# Fitting a helical minibinder to a GIY-YIG domain-containing protein

A surface crowded with charged and polar groups is difficult to recognize, because water already solvates it well and a binder must repay the cost of displacing that water. This site on a GIY-YIG domain-containing protein posed that problem, mixing lysines, arginines and carboxylates with hydroxyl-rich loops and an accessible tryptophan.

Target sequence: MESKSELEVYRMFFDGQVLKRGFWLYVWKISTPRGKCLYVGRTGDSSSPNATSPFNRIGQHLDLRENAKGNAMAKRLLEKGIKPSDCKFEMFAIGPIFPEQSSWEKHTPVRDTVTALEFALSEELKKRNYTVLGTHTSKKSLNERLFEKVLEKINDYFLWNLTS

The starting minibinder presented two helices to the site: SQEEIYLLIAIGYIDEAIENYLEQIEQSKNIESEKDRALKRKDALDDMEEDIDAAIKEYKEDLAQ

Predicted complex (target, then binder):
Amino acid sequence: MESKSELEVYRMFFDGQVLKRGFWLYVWKISTPRGKCLYVGRTGDSSSPNATSPFNRIGQHLDLRENAKGNAMAKRLLEKGIKPSDCKFEMFAIGPIFPEQSSWEKHTPVRDTVTALEFALSEELKKRNYTVLGTHTSKKSLNERLFEKVLEKINDYFLWNLTS
Amino acid sequence: SQEEIYLLIAIGYIDEAIENYLEQIEQSKNIESEKDRALKRKDALDDMEEDIDAAIKEYKEDLAQ
Repeated sequence: MESKSELEVYRMFFDGQVLKRGFWLYVWKISTPRGKCLYVGRTGDSSSPNATSPFNRIGQHLDLRENAKGNAMAKRLLEKGIKPSDCKFEMFAIGPIFPEQSSWEKHTPVRDTVTALEFALSEELKKRNYTVLGTHTSKKSLNERLFEKVLEKINDYFLWNLTS
Repeated sequence: SQEEIYLLIAIGYIDEAIENYLEQIEQSKNIESEKDRALKRKDALDDMEEDIDAAIKEYKEDLAQ
């Protein structure tokens, strides 16, 4: 019987505001052994009239179990031969842009708006020469005024080019 | 080959999009309002189409590298 290693202490910090449910955008900054990259996501999807929080998405995105659902970020890293456990993660959560909605009729237009924002944000970061994991598409109309506000909130964080 | 790997990855995402759609359709049967049920089904279809489009776009971009 052999012990392989001593116990280690690792810290995690997060703003309590990211516990709020609603429709959010977020950008992950990921420092990997092969360079830095981004991942763009949102809360509020078609699976429920209830929205979730950025905090809940941390656990979903980094679930490494076989057949885990909602872990697209971890899958993208693994596809590139990068172990998520070798990375450092920072999430920039913007929102809630809209509160959780009370019905499907009210949920759908808001979800569509945020989906278009997610796509536009991903494309904008690619235009700024960041390495963005994954691919988004949307046929929903972009609210340009709201997108300008999103960019105002994140420009100070994404003014420099990340290497891949 | 690397091209075959890219194809398998894309197929995996397309399969997942279809599975999610079928799950959403099954869940929609629990919605009493016919109007709300139709809205959920439309949203699920839109999501599937967008996910499949994204998988194909990514495959094409990977091949161009």

All structures and binding effects described here were predicted by computation, and none was measured. Each design was made from, and compared with, the best one so far, called the working design.

## 1. Y13E

Y13, in the binder's first helix, lay against target R76 and E79 and hydrogen-bonded to E79. Replacing it with glutamate reduced predicted binding. No reliable pose emerged, but losing the ring's packing surface and placing an acid near E79 were both plausible costs.

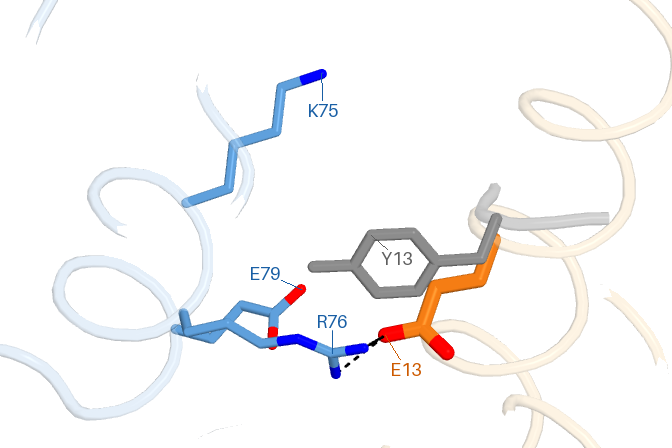
Binder substitution Y13E near target K75, R76 and E79, with the old side chain gray, the new one orange and target residues blue. Each close-up shows one of several predicted models, with close polar atoms joined by dashes; the text counts only contacts that most of the models share.

## 2. E23D

Farther along the first helix, E23 formed a salt bridge with target K69. With aspartate in its place, predicted binding was essentially unchanged, and the starting design was kept. The shorter acid still reached K69, perhaps because a lysine on a loop can adjust to its partner.

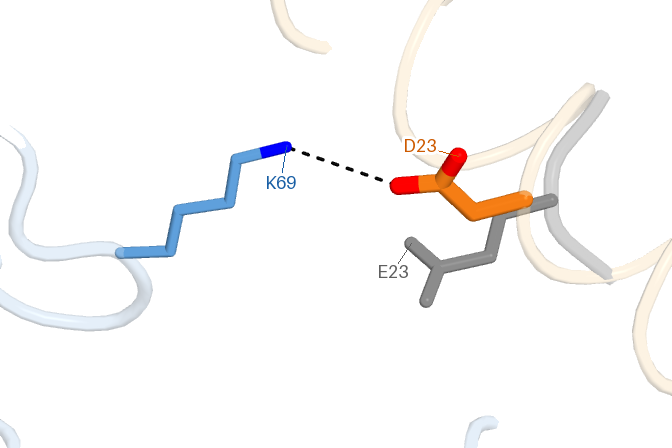
Binder substitution E23D beside target K69.

## 3. A54N

A54, in the second helix, rested against target T135. Asparagine here was predicted to weaken binding greatly. The complex could not be modelled with confidence; the likely difficulty was fitting a larger, polar group where a methyl had sat close to the target's loop.

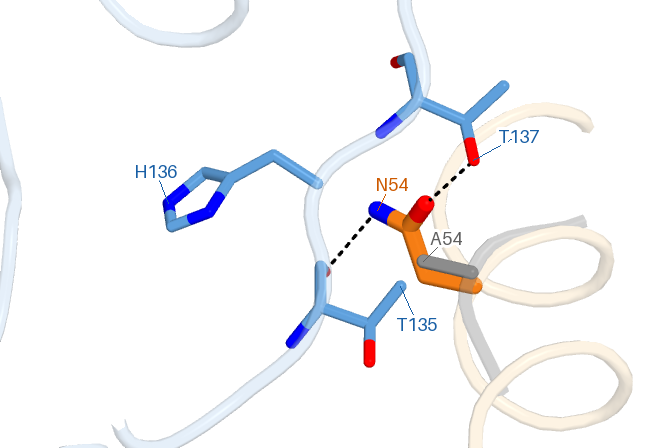
Binder substitution A54N with target T135, H136 and T137.

## 4. E16N, I31A and E50M

Binder E16 paired with target K75, and I31, in the loop between the helices, touched target W104. E50 lay against target S138 and made a backbone hydrogen bond with T137. The combined design ranked worse and had no dependable pose. It gave up negative charge facing a lysine-rich surface as well as some nonpolar bulk, but the individual costs could not be separated.

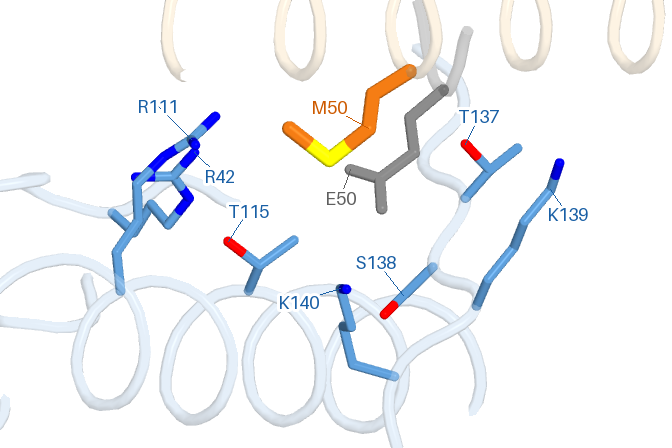
Binder substitution E50M amid target R42, R111, T115 and T137 through K140.

## 5. E23V

Valine replaced the first-helix glutamate that paired with target K69. Predicted binding stayed about the same, and the substitution was not adopted. V23 made no persistent contact with the target. Together with E23D, this suggested that the salt bridge contributed little, as is common for ion pairs exposed to water.

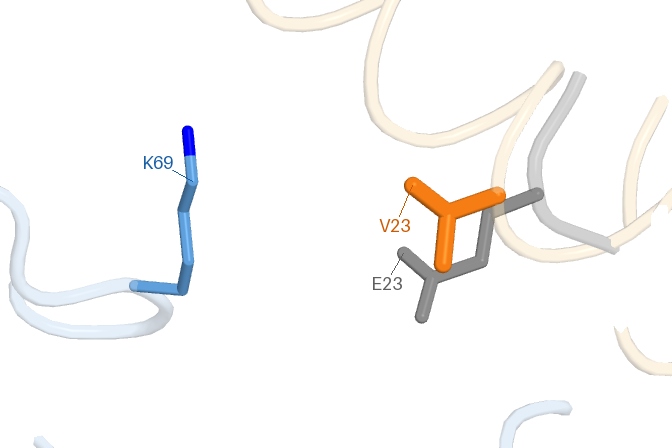
Binder substitution E23V near target K69.

## 6. I9Y

I9, one helical turn before binder Y13, only grazed target E79. Tyrosine improved predicted binding by a large margin, and this became the working design.

Y9 lay against E79, probably because its longer side chain spanned a gap that isoleucine had left. The second helix also adjusted. Binder D47 gained a hydrogen bond to the backbone of target S46, E50 gained one to target T115, and A54 met target H136, although E58 lost its hydrogen bond to target T135. Some of the benefit may therefore have come from better seating of the whole binder.

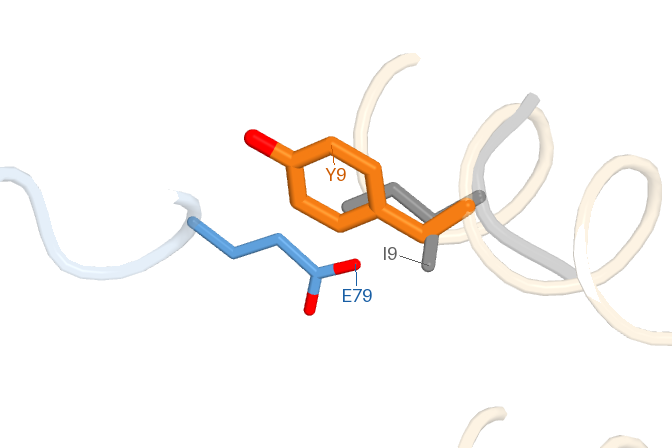
Binder substitution I9Y beside target E79.

## 7. E19R, A44S and K57P

In the working design, first-helix E19 paired with target K69. In the second helix, A44 brushed target S46, while K57 bridged to target E123 and lay along T135. The three substitutions were computed to be highly unfavorable, and the pose was uncertain. A proline within a helix and an arginine facing a lysine were both suspects, though neither was isolated.

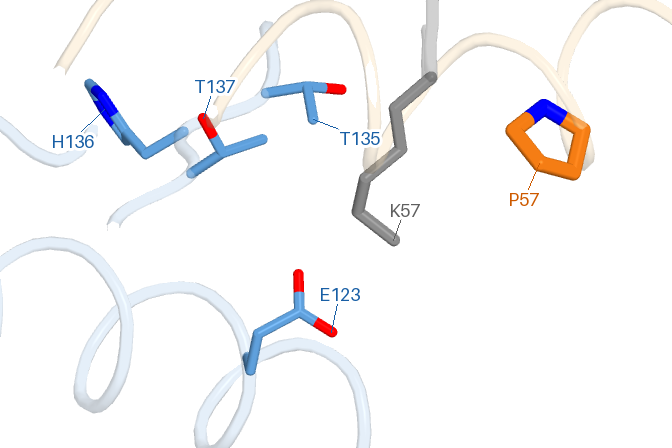
Binder substitution K57P, laid onto the earlier design's pose, with target E123, T135, H136 and T137.

## 8. Q24L

Q24, late in the first helix, touched target S47. The leucine design ranked far worse. With no trustworthy pose, the cause remained unclear, although a branched hydrocarbon may have suited this serine-rich loop less well than a flexible amide.

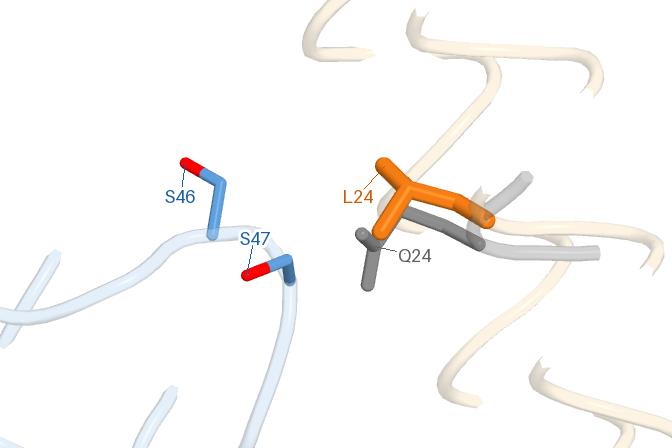
Binder substitution Q24L near target S46 and S47.

## 9. K40P

From the second helix, K40 hydrogen-bonded to the backbone of target S46 and lay against W104. Proline sharply reduced predicted binding.

P40 still touched W104, but it could not donate the hydrogen bond. Binder Q24 gained a bond to S46, while D47 lost its bond to that residue's backbone, D36 left W104 and E19 parted from target K69. These scattered changes were consistent with proline distorting the helix.

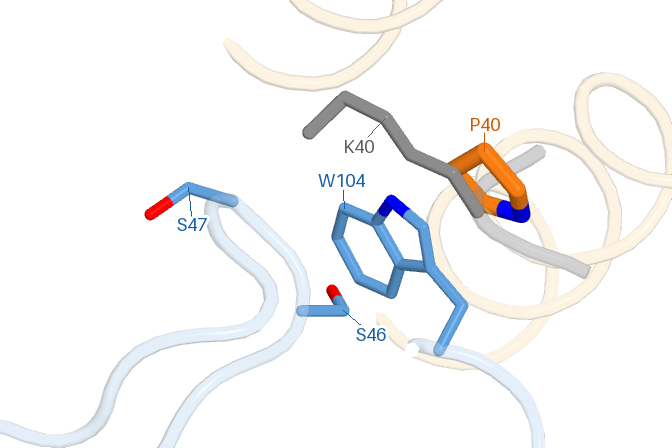
Binder substitution K40P with target S46, S47 and W104.

## 10. E58M

E58, late in the second helix, formed a salt bridge with target R76 and lay against G134 and T135, although it was also near the like charge of E79. Methionine was predicted to weaken binding.

M58 touched only R76. Binder D62 took up a salt bridge with that arginine, but Y13 lost its packing and hydrogen bond there. The glutamate had probably helped position R76 for Y13, a service worth more than relief from repulsion.

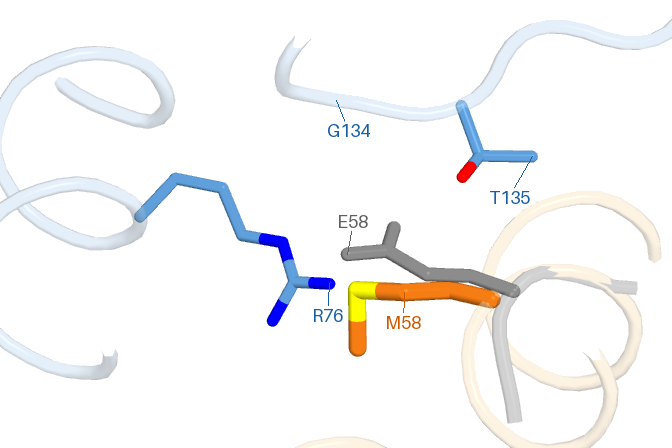
Binder substitution E58M with target R76, G134 and T135.

## 11. K57F

Binder K57 offered its charged tip to target E123 and its hydrocarbon stem to T135. The design with phenylalanine ranked worse. The ring kept contact with T135 but could not replace the salt bridge. Its bulk may also have displaced the neighbors, since binder A54 left target H136 and E58 left target G134 and T135.

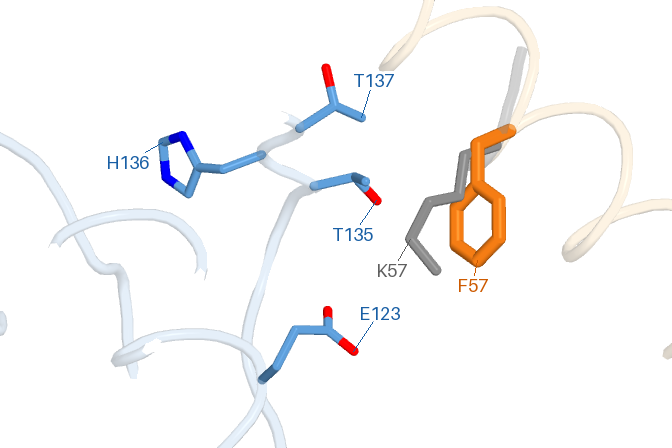
Binder substitution K57F with target E123, T135, H136 and T137.

## 12. K57S

Serine was next placed at the same position, where lysine had spanned target T135 and E123. Predicted binding was reduced. S57 scarcely reached T135, and binder E58 lost contact with that threonine too. Both a large and a small neutral residue had now fallen short, which pointed to the value of lysine's reach and charge.

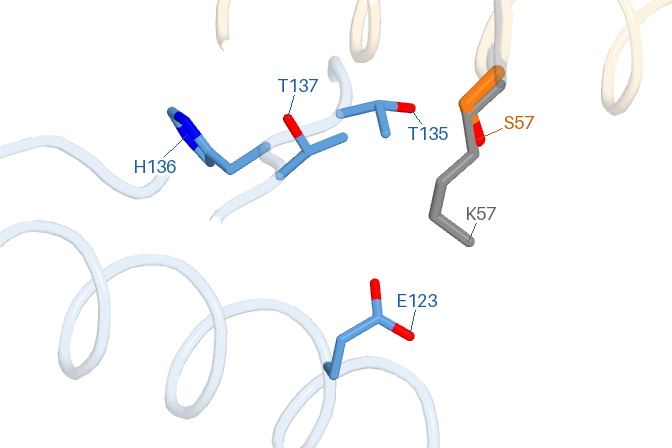
Binder substitution K57S with target E123, T135, H136 and T137.

## 13. E61K

Near the end of the second helix, E61 paired with target K126 and hydrogen-bonded to T135, while lying close to the acidic E123. Reversing its charge was computed to be strongly unfavorable.

K61 lost both attractive contacts and sat near the like charge of K126. Although binder E58 picked up a hydrogen bond to T135, Y13 lost its bond to target R76, and E50 lost its bond to target T115. K126 apparently mattered more than E123 in setting the charge preferred here.

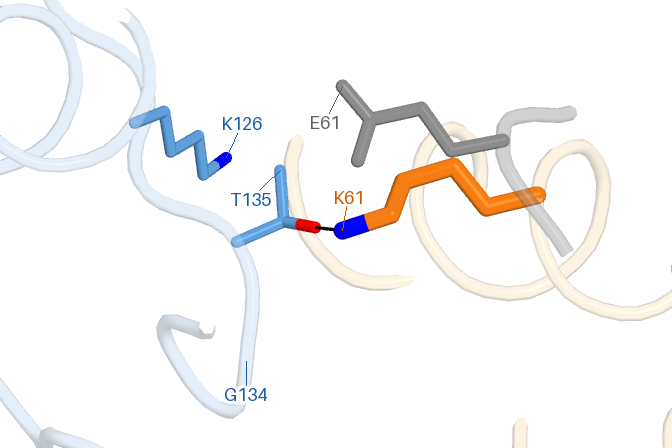
Binder substitution E61K with target K126, G134 and T135.

## 14. D36E, L39Y and D53N

All three positions lay in the second helix. D36 touched target W104, L39 touched W104 and E105, and D53 rested on target T137. Together the substitutions were predicted to strengthen binding, and all were carried into the new working design.

E36 extended to target S103 and hydrogen-bonded to the backbone of W104 and E105, despite approaching the negative charge of E105. Y39 kept the leucine's contacts and added T108, while N53 stayed on T137. Fuller coverage around the tryptophan was a likely explanation, but this design alone could not divide the credit.

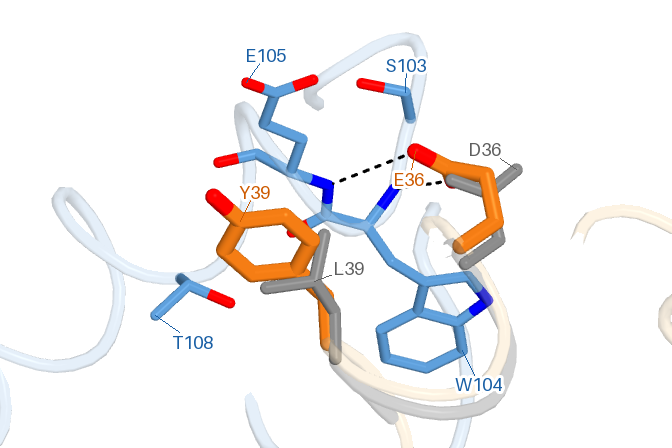
Binder substitutions L39Y and D36E with target S103, W104, E105 and T108.

## 15. Y39L

Binder Y39, which lay across target W104, E105 and T108, was returned to leucine while E36 and N53 remained. Predicted binding fell steeply.

L39 did not reach T108. Binder D43 lost its hydrogen bond to that threonine and gained a salt bridge with target R111, and the distant Y13 lost some of its contacts with target R76 and E79. The reversion showed that Y39 was important in this background, probably because its larger ring helped seat the helix. It left the contributions of E36 and N53 unresolved.

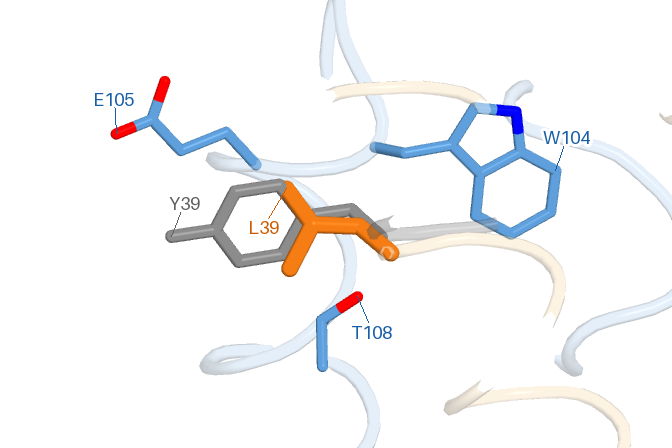
Binder substitution Y39L with target W104, E105 and T108.

## 16. E19R, I31R and E58R

Binder E19 paired with target K69, and I31 lightly touched target W104. E58 bridged to target R76 beside G134 and T135. With arginine at all three positions, the design ranked far worse and yielded no credible pose. Repulsion from K69 and R76 was a reasonable inference, though no single substitution could be blamed.

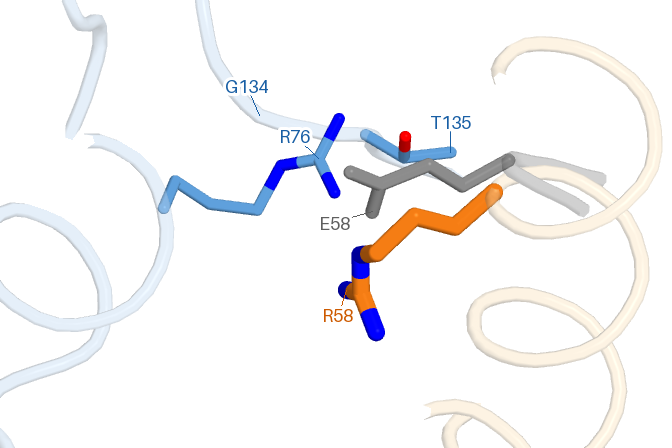
Binder substitution E58R with target R76, G134 and T135.

## What the predictions favor at this site

Design 14 was the best overall, carrying I9Y, D36E, L39Y and D53N. It ranked far better than the starting design, and its interface was modelled with confidence.

Its sequence was: SQEEIYLLYAIGYIDEAIENYLEQIEQSKNIESEKERAYKRKDALDDMEEDINAAIKEYKEDLAQ

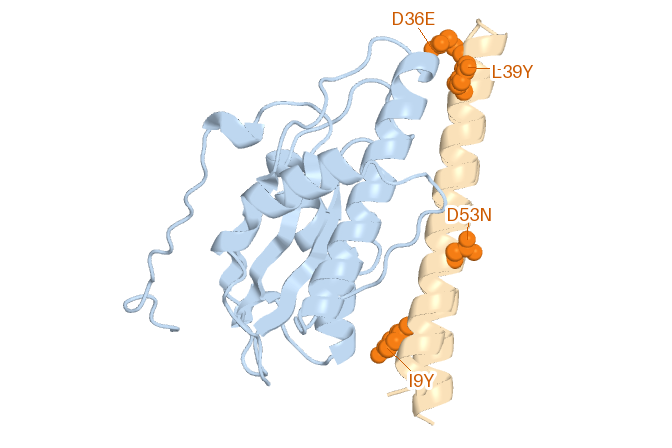
The final complex, with the target pale blue, the binder pale orange and side chains that differ from the start shown as orange spheres.

The predictions favored tyrosines at two separate patches: binder Y9 and Y13 at the target helix bearing R76 and E79, and Y39 across target W104, E105 and T108. Along the target loop around T135, they favored a small residue at binder position 54, followed by long side chains whose charges matched their partners. These were K57 for target E123, E58 for R76 and E61 for K126. Near target S46 and S47, the polar binder residues Q24 and K40 were preferred to the replacements tried, whereas position 23 tolerated losing its salt bridge.

The changes to avoid, by the same predictions, were proline within the second helix, positive charge facing the target's basic residues, a larger polar group at position 54, and neutral replacements for the charged residues at 57 and 58.